# Designing an antibody Fv against a Bacillales four-helix bundle copper-binding protein

Target sequence: MDAQLNNMIKACFRCMEACNISFHACKKAEANLAGCMDLQRECADICNLAIQSMQRSSPFVGEICGLCAQICEACAIECKKHGYQHCRDCAQACDECVEIWRKVAVKMICK

Starting Fv, with heavy chain (HC) and light chain (LC) each numbered sequentially: VH: QVQLQESGPGLVKPSQTLSLTCSFSGFSPSDFLNHDGWIRQPSGKGLEWLAYINLLGYASYNPSLKSRLTISKDTSKNQVSLKITSVTAADTAVYFCARLNIFGLDYWGQGTLVTVSS VL: DIQMTQSTSSLSASVGDRVTITCRASQRVNNNVAWYQQKPGKAVKLLIYYASRLHSGVPSRFSGSGSGTDYTLTISSLQQEDFATYFCQQYSGSSSTFGQGTKLEIK

All structures and binding outcomes here are computed predictions, with no measurements behind them.

## Around target Gln70 and Glu73

Round 1 applies HC Phe32Thr/Leu56Asn and LC Val29Asp to the starting design. HC Phe32 hydrogen-bonds through its backbone to target Gln70, HC Leu56 rests against target Gln70 and Ile71, and LC Val29 grazes target Glu99. For this binder, the combination is predicted to hinder binding severely. No reliable pose emerges. Lost hydrophobic contact or an acid near Glu99 could be responsible, but their effects cannot be separated.

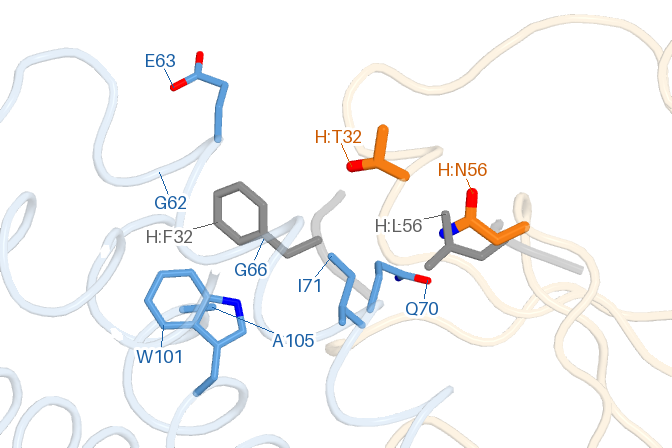
HC Leu56Asn/Phe32Thr overlaid on the earlier pose near target Glu63, Gln70 and Ile71, with old side chains gray, new ones orange and target residues blue. Each close-up shows one of several predicted models, with close polar atoms joined by dashes; the description keeps to bonds found in a majority of the models.

Round 2 combines HC Asn34Tyr with LC Asn32Arg/Ser94Asn. HC Asn34 brushes target Gln70, while LC Asn32 and Ser94 hydrogen-bond to target Glu99 and Glu73, respectively. Introduced together, these substitutions are a large predicted setback for binding. The variant cannot be placed with confidence. All three side chains grow, so crowding or broken hydrogen bonds are plausible causes.

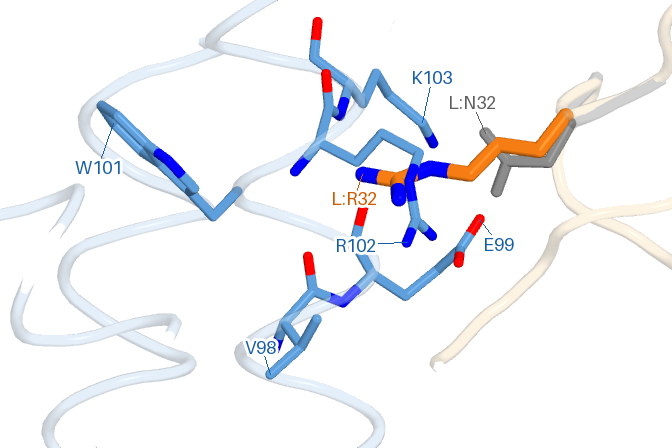
LC Asn32Arg overlaid on the earlier pose near target Glu99, Arg102 and Lys103.

Round 3 tests HC Asn54Lys, replacing an amide that hydrogen-bonds to target Glu73. The predicted effect is that binding gets much weaker. No dependable pose results, although lysine might seem a natural partner for glutamate. The site may need a short side chain more than a complementary charge.

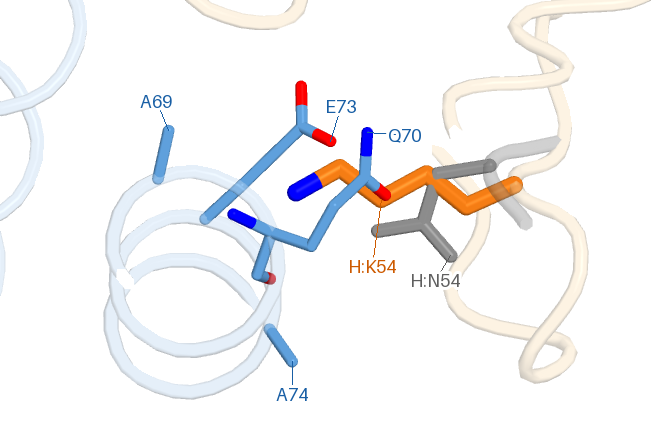
HC Asn54Lys overlaid on the earlier pose near target Gln70, Glu73 and Ala74.

Round 4 joins HC Phe32Met/Asn54Phe with LC Tyr49Asn. The old HC residues hydrogen-bond to target Gln70 and Glu73, and the framework residue LC Tyr49 lies against target Cys110. The set is expected to hinder binding greatly, and the bound arrangement is uncertain. Phenylalanine cannot reproduce the side-chain bond to Glu73, though the other substitutions may also contribute.

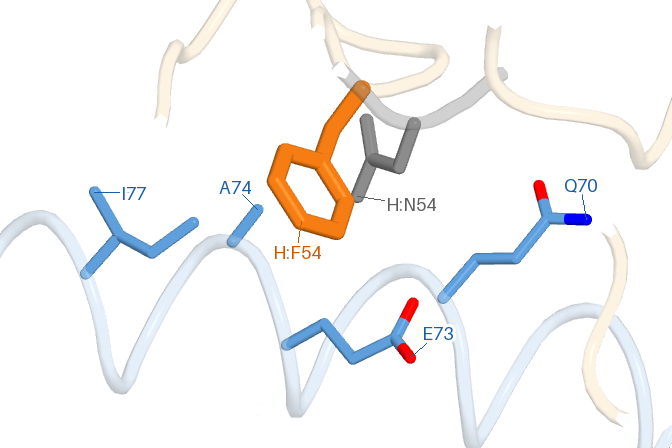
HC Asn54Phe with target Gln70, Glu73, Ala74 and Ile77.

## The target Glu99 edge and the HC loops

Round 5 makes LC Asn30His, at a CDR-L1 position only just in reach of target Glu99. This is a neutral change for predicted binding, so the starting design remains the current lead. The histidine finds no lasting contact, suggesting that this position contributes little here. Elsewhere, HC Phe32 meets target Ile109 and the LC Gly93 backbone bonds to Glu99, while HC Leu33 leaves target Trp101.

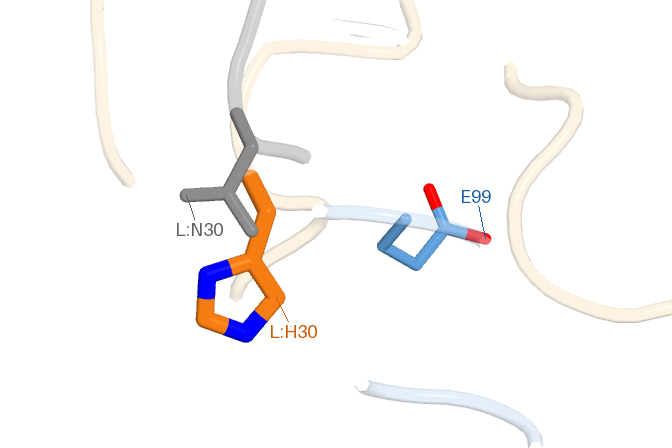
LC Asn30His with target Glu99.

Round 6 tries HC Asp36Leu, where the aspartate has no persistent contact with the target. The computed effect is much weaker binding, with no trustworthy pose. Interface contacts do not explain this; the aspartate may help shape CDR-H1.

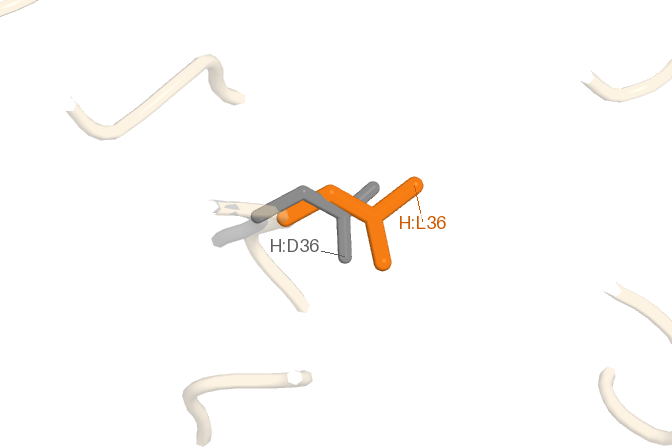
HC Asp36Leu, with no target residue close enough to draw.

Round 7 introduces HC Leu56Asp, where leucine lies against target Gln70 and Ile71. For this binder, the substitution is predicted to hinder binding severely. No convincing complex forms, probably because a charged group is costly to bury against isoleucine. This fits round 1, which also puts a polar residue here.

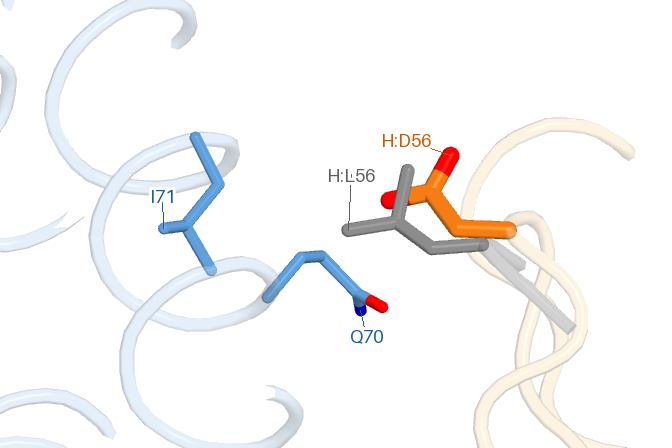
HC Leu56Asp overlaid on the earlier pose near target Gln70 and Ile71.

Round 8 tests HC Leu55Phe, at a CDR-H2 residue whose backbone hydrogen-bonds to target Gln70. It is a predicted improvement for binding and becomes the current lead. The backbone bond persists, and LC Gly93 gains one to target Glu99. HC Phe32 loses its bond to Gln70, and HC Leu33 its contact with target Trp101. The ring adds no clear contact of its own, so the benefit may come from a shift in how the loops sit.

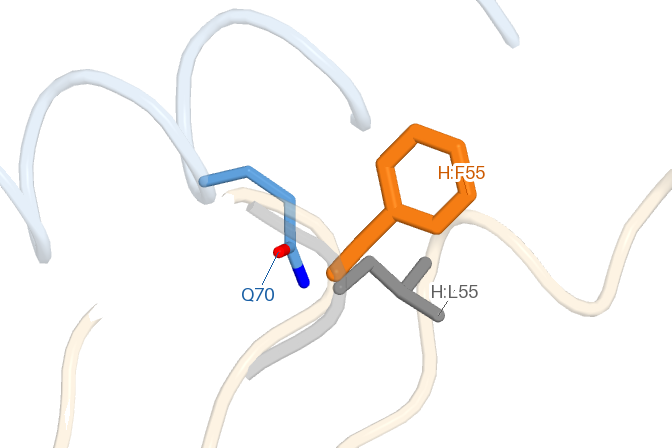
HC Leu55Phe with target Gln70.

Round 9 makes HC Tyr58Leu, removing a ring that covers target Leu39 and Ala74. The expected effect is that binding gets far weaker than in the current lead. The pose is unresolved. Hydrophobicity alone seems insufficient, and this patch may need the reach or flat face of tyrosine.

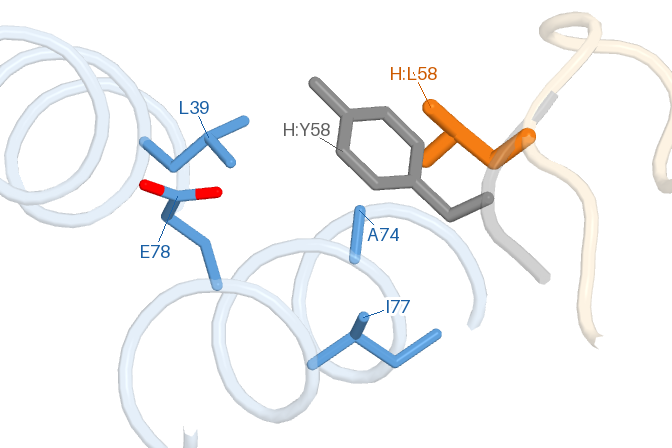
HC Tyr58Leu with target Leu39, Ala74, Ile77 and Glu78.

## The target's C-terminal helix and the neighboring face

Round 10 tries LC Arg53Lys in CDR-L2, where arginine leans on target Val106. The substitution is modelled as binding-neutral and is not kept. Lysine only skims Val106, while HC Leu33 and Asn54 pick up contacts with target Trp101 and Gln70, respectively. One long, positive side chain appears to serve about as well as the other.

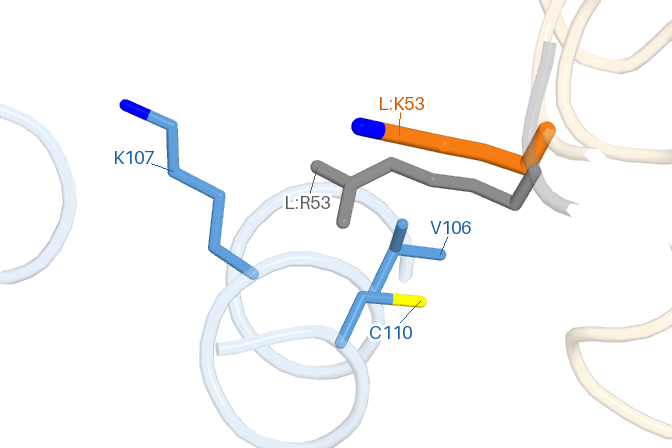
LC Arg53Lys with target Val106, Lys107 and Cys110.

Round 11 combines HC Ser60Thr with LC Tyr49Phe/Ser92Arg. In the current lead, all three make only glancing contact: HC Ser60 with target Ile77, LC Tyr49 with target Cys110, and LC Ser92 with target Glu99 and Arg102. The combination is an improvement for predicted binding and is carried forward.

HC Thr60 now sits against Ile77, LC Phe49 against Cys110, and LC Arg92 lies along Glu99 and forms a salt bridge with it. Target Glu99 exchanges its hydrogen bonds to LC Asn32 and Gly93 for one to LC Asn30, and HC Phe55 settles against target Gln70. Both closer nonpolar contact and charge pairing could help, but no single substitution can be credited.

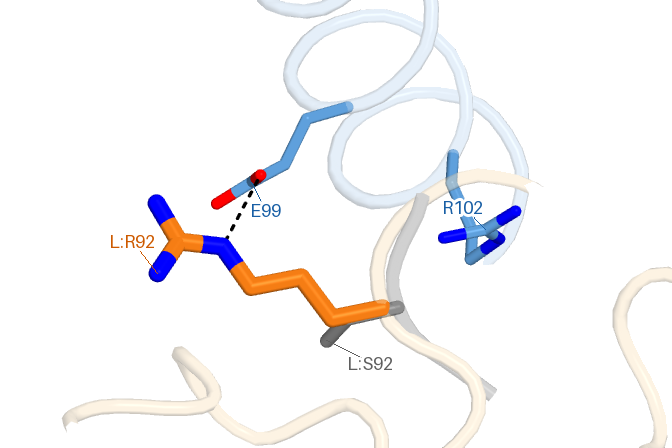
LC Ser92Arg with target Glu99 and Arg102.

Round 12 introduces HC Leu33Ile/Asn34His/His35Leu. HC Leu33 and Asn34 lightly touch target Gln70, while HC His35 rests on target Glu73 and hydrogen-bonds to it. The predicted effect is much weaker binding, and no reliable pose is found. Depriving Glu73 of a polar partner is a plausible cause, although the neighboring substitutions cannot be excluded.

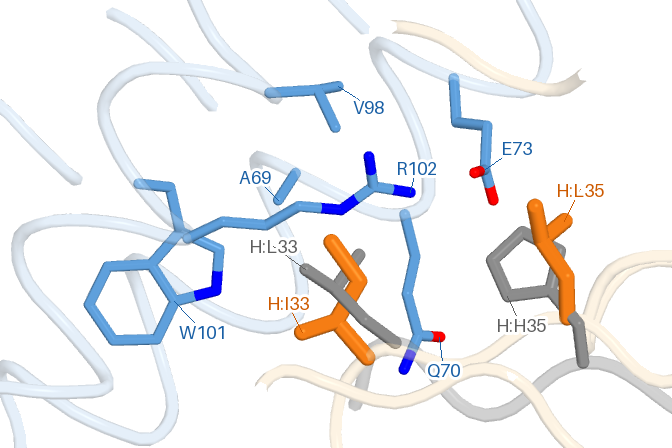
HC Leu33Ile/His35Leu with target Gln70, Glu73, Trp101 and Arg102.

Round 13 tests LC Arg53His, where arginine now contacts both target Val106 and Cys110. For this binder, the substitution is predicted to help binding, and it joins the current lead. Histidine keeps only the Val106 contact, so contacts alone do not explain the gain. Compared with arginine or lysine, a compact, mostly uncharged ring may better suit a helix carrying target Lys103 and Lys107.

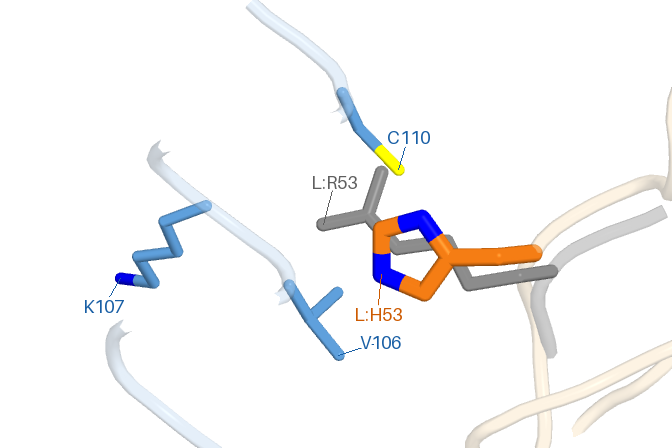
LC Arg53His with target Val106, Lys107 and Cys110.

## HC side chains near target Gln70

Round 14 makes HC His35Asn, replacing a ring that touches and hydrogen-bonds to target Glu73. This is a neutral change for computed binding and is not retained. Asparagine bonds to both target Glu73 and Gln70, and HC Asn54 also gains a bond to Gln70. Hydrogen bonding therefore seems to matter more here than the ring itself.

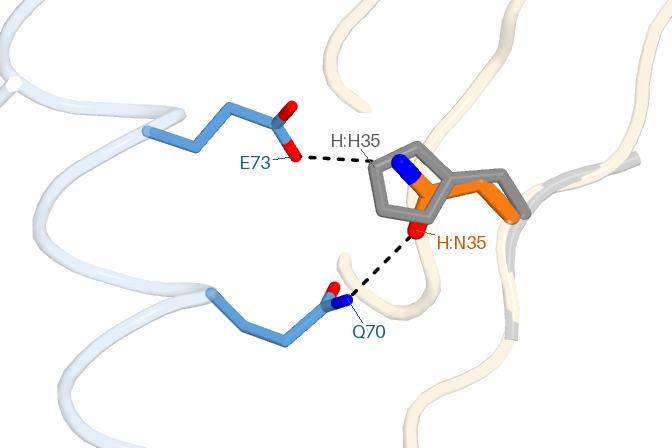
HC His35Asn with target Gln70 and Glu73.

Round 15 tries HC Phe55Thr, where phenylalanine bonds to target Gln70 through its backbone. Binding is expected to get neither stronger nor weaker, so phenylalanine stays. Threonine also hydrogen-bonds to Gln70. Target Arg102 gains contact with HC Ile102 but loses its bond to the LC Tyr91 backbone, and HC Leu33 leaves target Gly66. The gain in round 8 apparently does not require an aromatic ring.

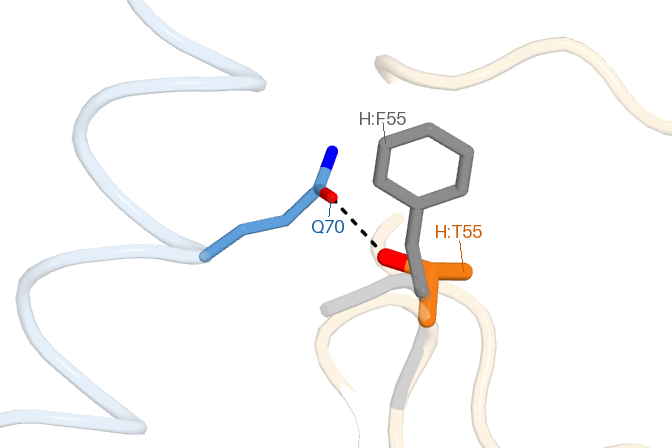
HC Phe55Thr with target Gln70.

Round 16 tests HC Asn34Ser, at a residue that only grazes target Gln70. The substitution is predicted to be binding-neutral, and the current lead stands. Serine touches Gln70 just as lightly, suggesting that either small polar residue fits.

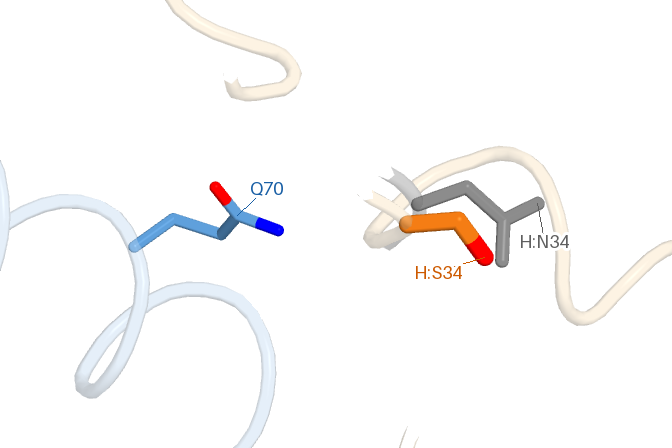
HC Asn34Ser with target Gln70.

## The whole interface

The best design comes from round 13 and carries HC Leu55Phe/Ser60Thr and LC Tyr49Phe/Arg53His/Ser92Arg. Its predicted binding is far better than that of the starting design, and its interface is modelled with confidence.

Final sequence: VH: QVQLQESGPGLVKPSQTLSLTCSFSGFSPSDFLNHDGWIRQPSGKGLEWLAYINFLGYATYNPSLKSRLTISKDTSKNQVSLKITSVTAADTAVYFCARLNIFGLDYWGQGTLVTVSS VL: DIQMTQSTSSLSASVGDRVTITCRASQRVNNNVAWYQQKPGKAVKLLIFYASHLHSGVPSRFSGSGSGTDYTLTISSLQQEDFATYFCQQYRGSSSTFGQGTKLEIK

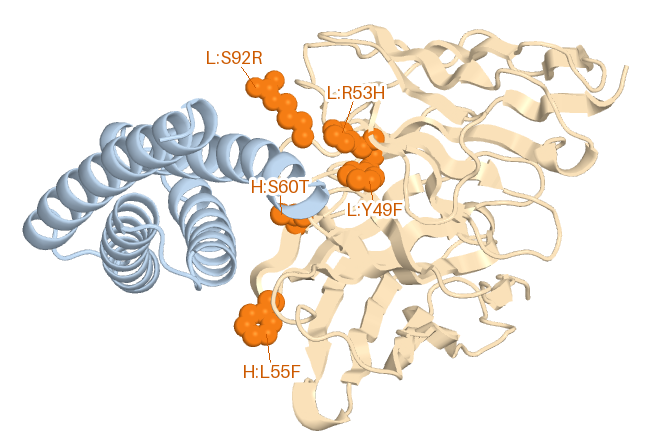
The whole final complex, with the target pale blue, the binder pale orange and side chains that differ from the start as orange spheres.

The predictions favor compact hydrogen-bonding partners around target Glu73: histidine or asparagine at HC 35 and asparagine at HC 54, accompanied by LC Ser94. Beside them, they favor hydrophobic HC Leu56 against target Gln70 and Ile71, and aromatic HC Tyr58 over target Leu39, Ala74 and Glu78. HC 55 accepts phenylalanine or threonine, and HC 34 asparagine or serine.

Along the target's C-terminal helix, HC Ile102 and Phe103 cover target Ile109, and LC Tyr50 lies across target Arg102, Lys103 and Val106, though these binder positions are untested. The predictions prefer histidine to arginine or lysine at LC 53. They also favor, as a group, HC Thr60 against target Ile77, LC Phe49 against target Cys110 and LC Arg92 paired with target Glu99.

The clearest substitutions to avoid are HC Asn54Lys, Leu56Asp, Tyr58Leu and Asp36Leu. Each sharply weakens predicted binding on its own, even Asp36Leu, which replaces a residue with no lasting contact with the target.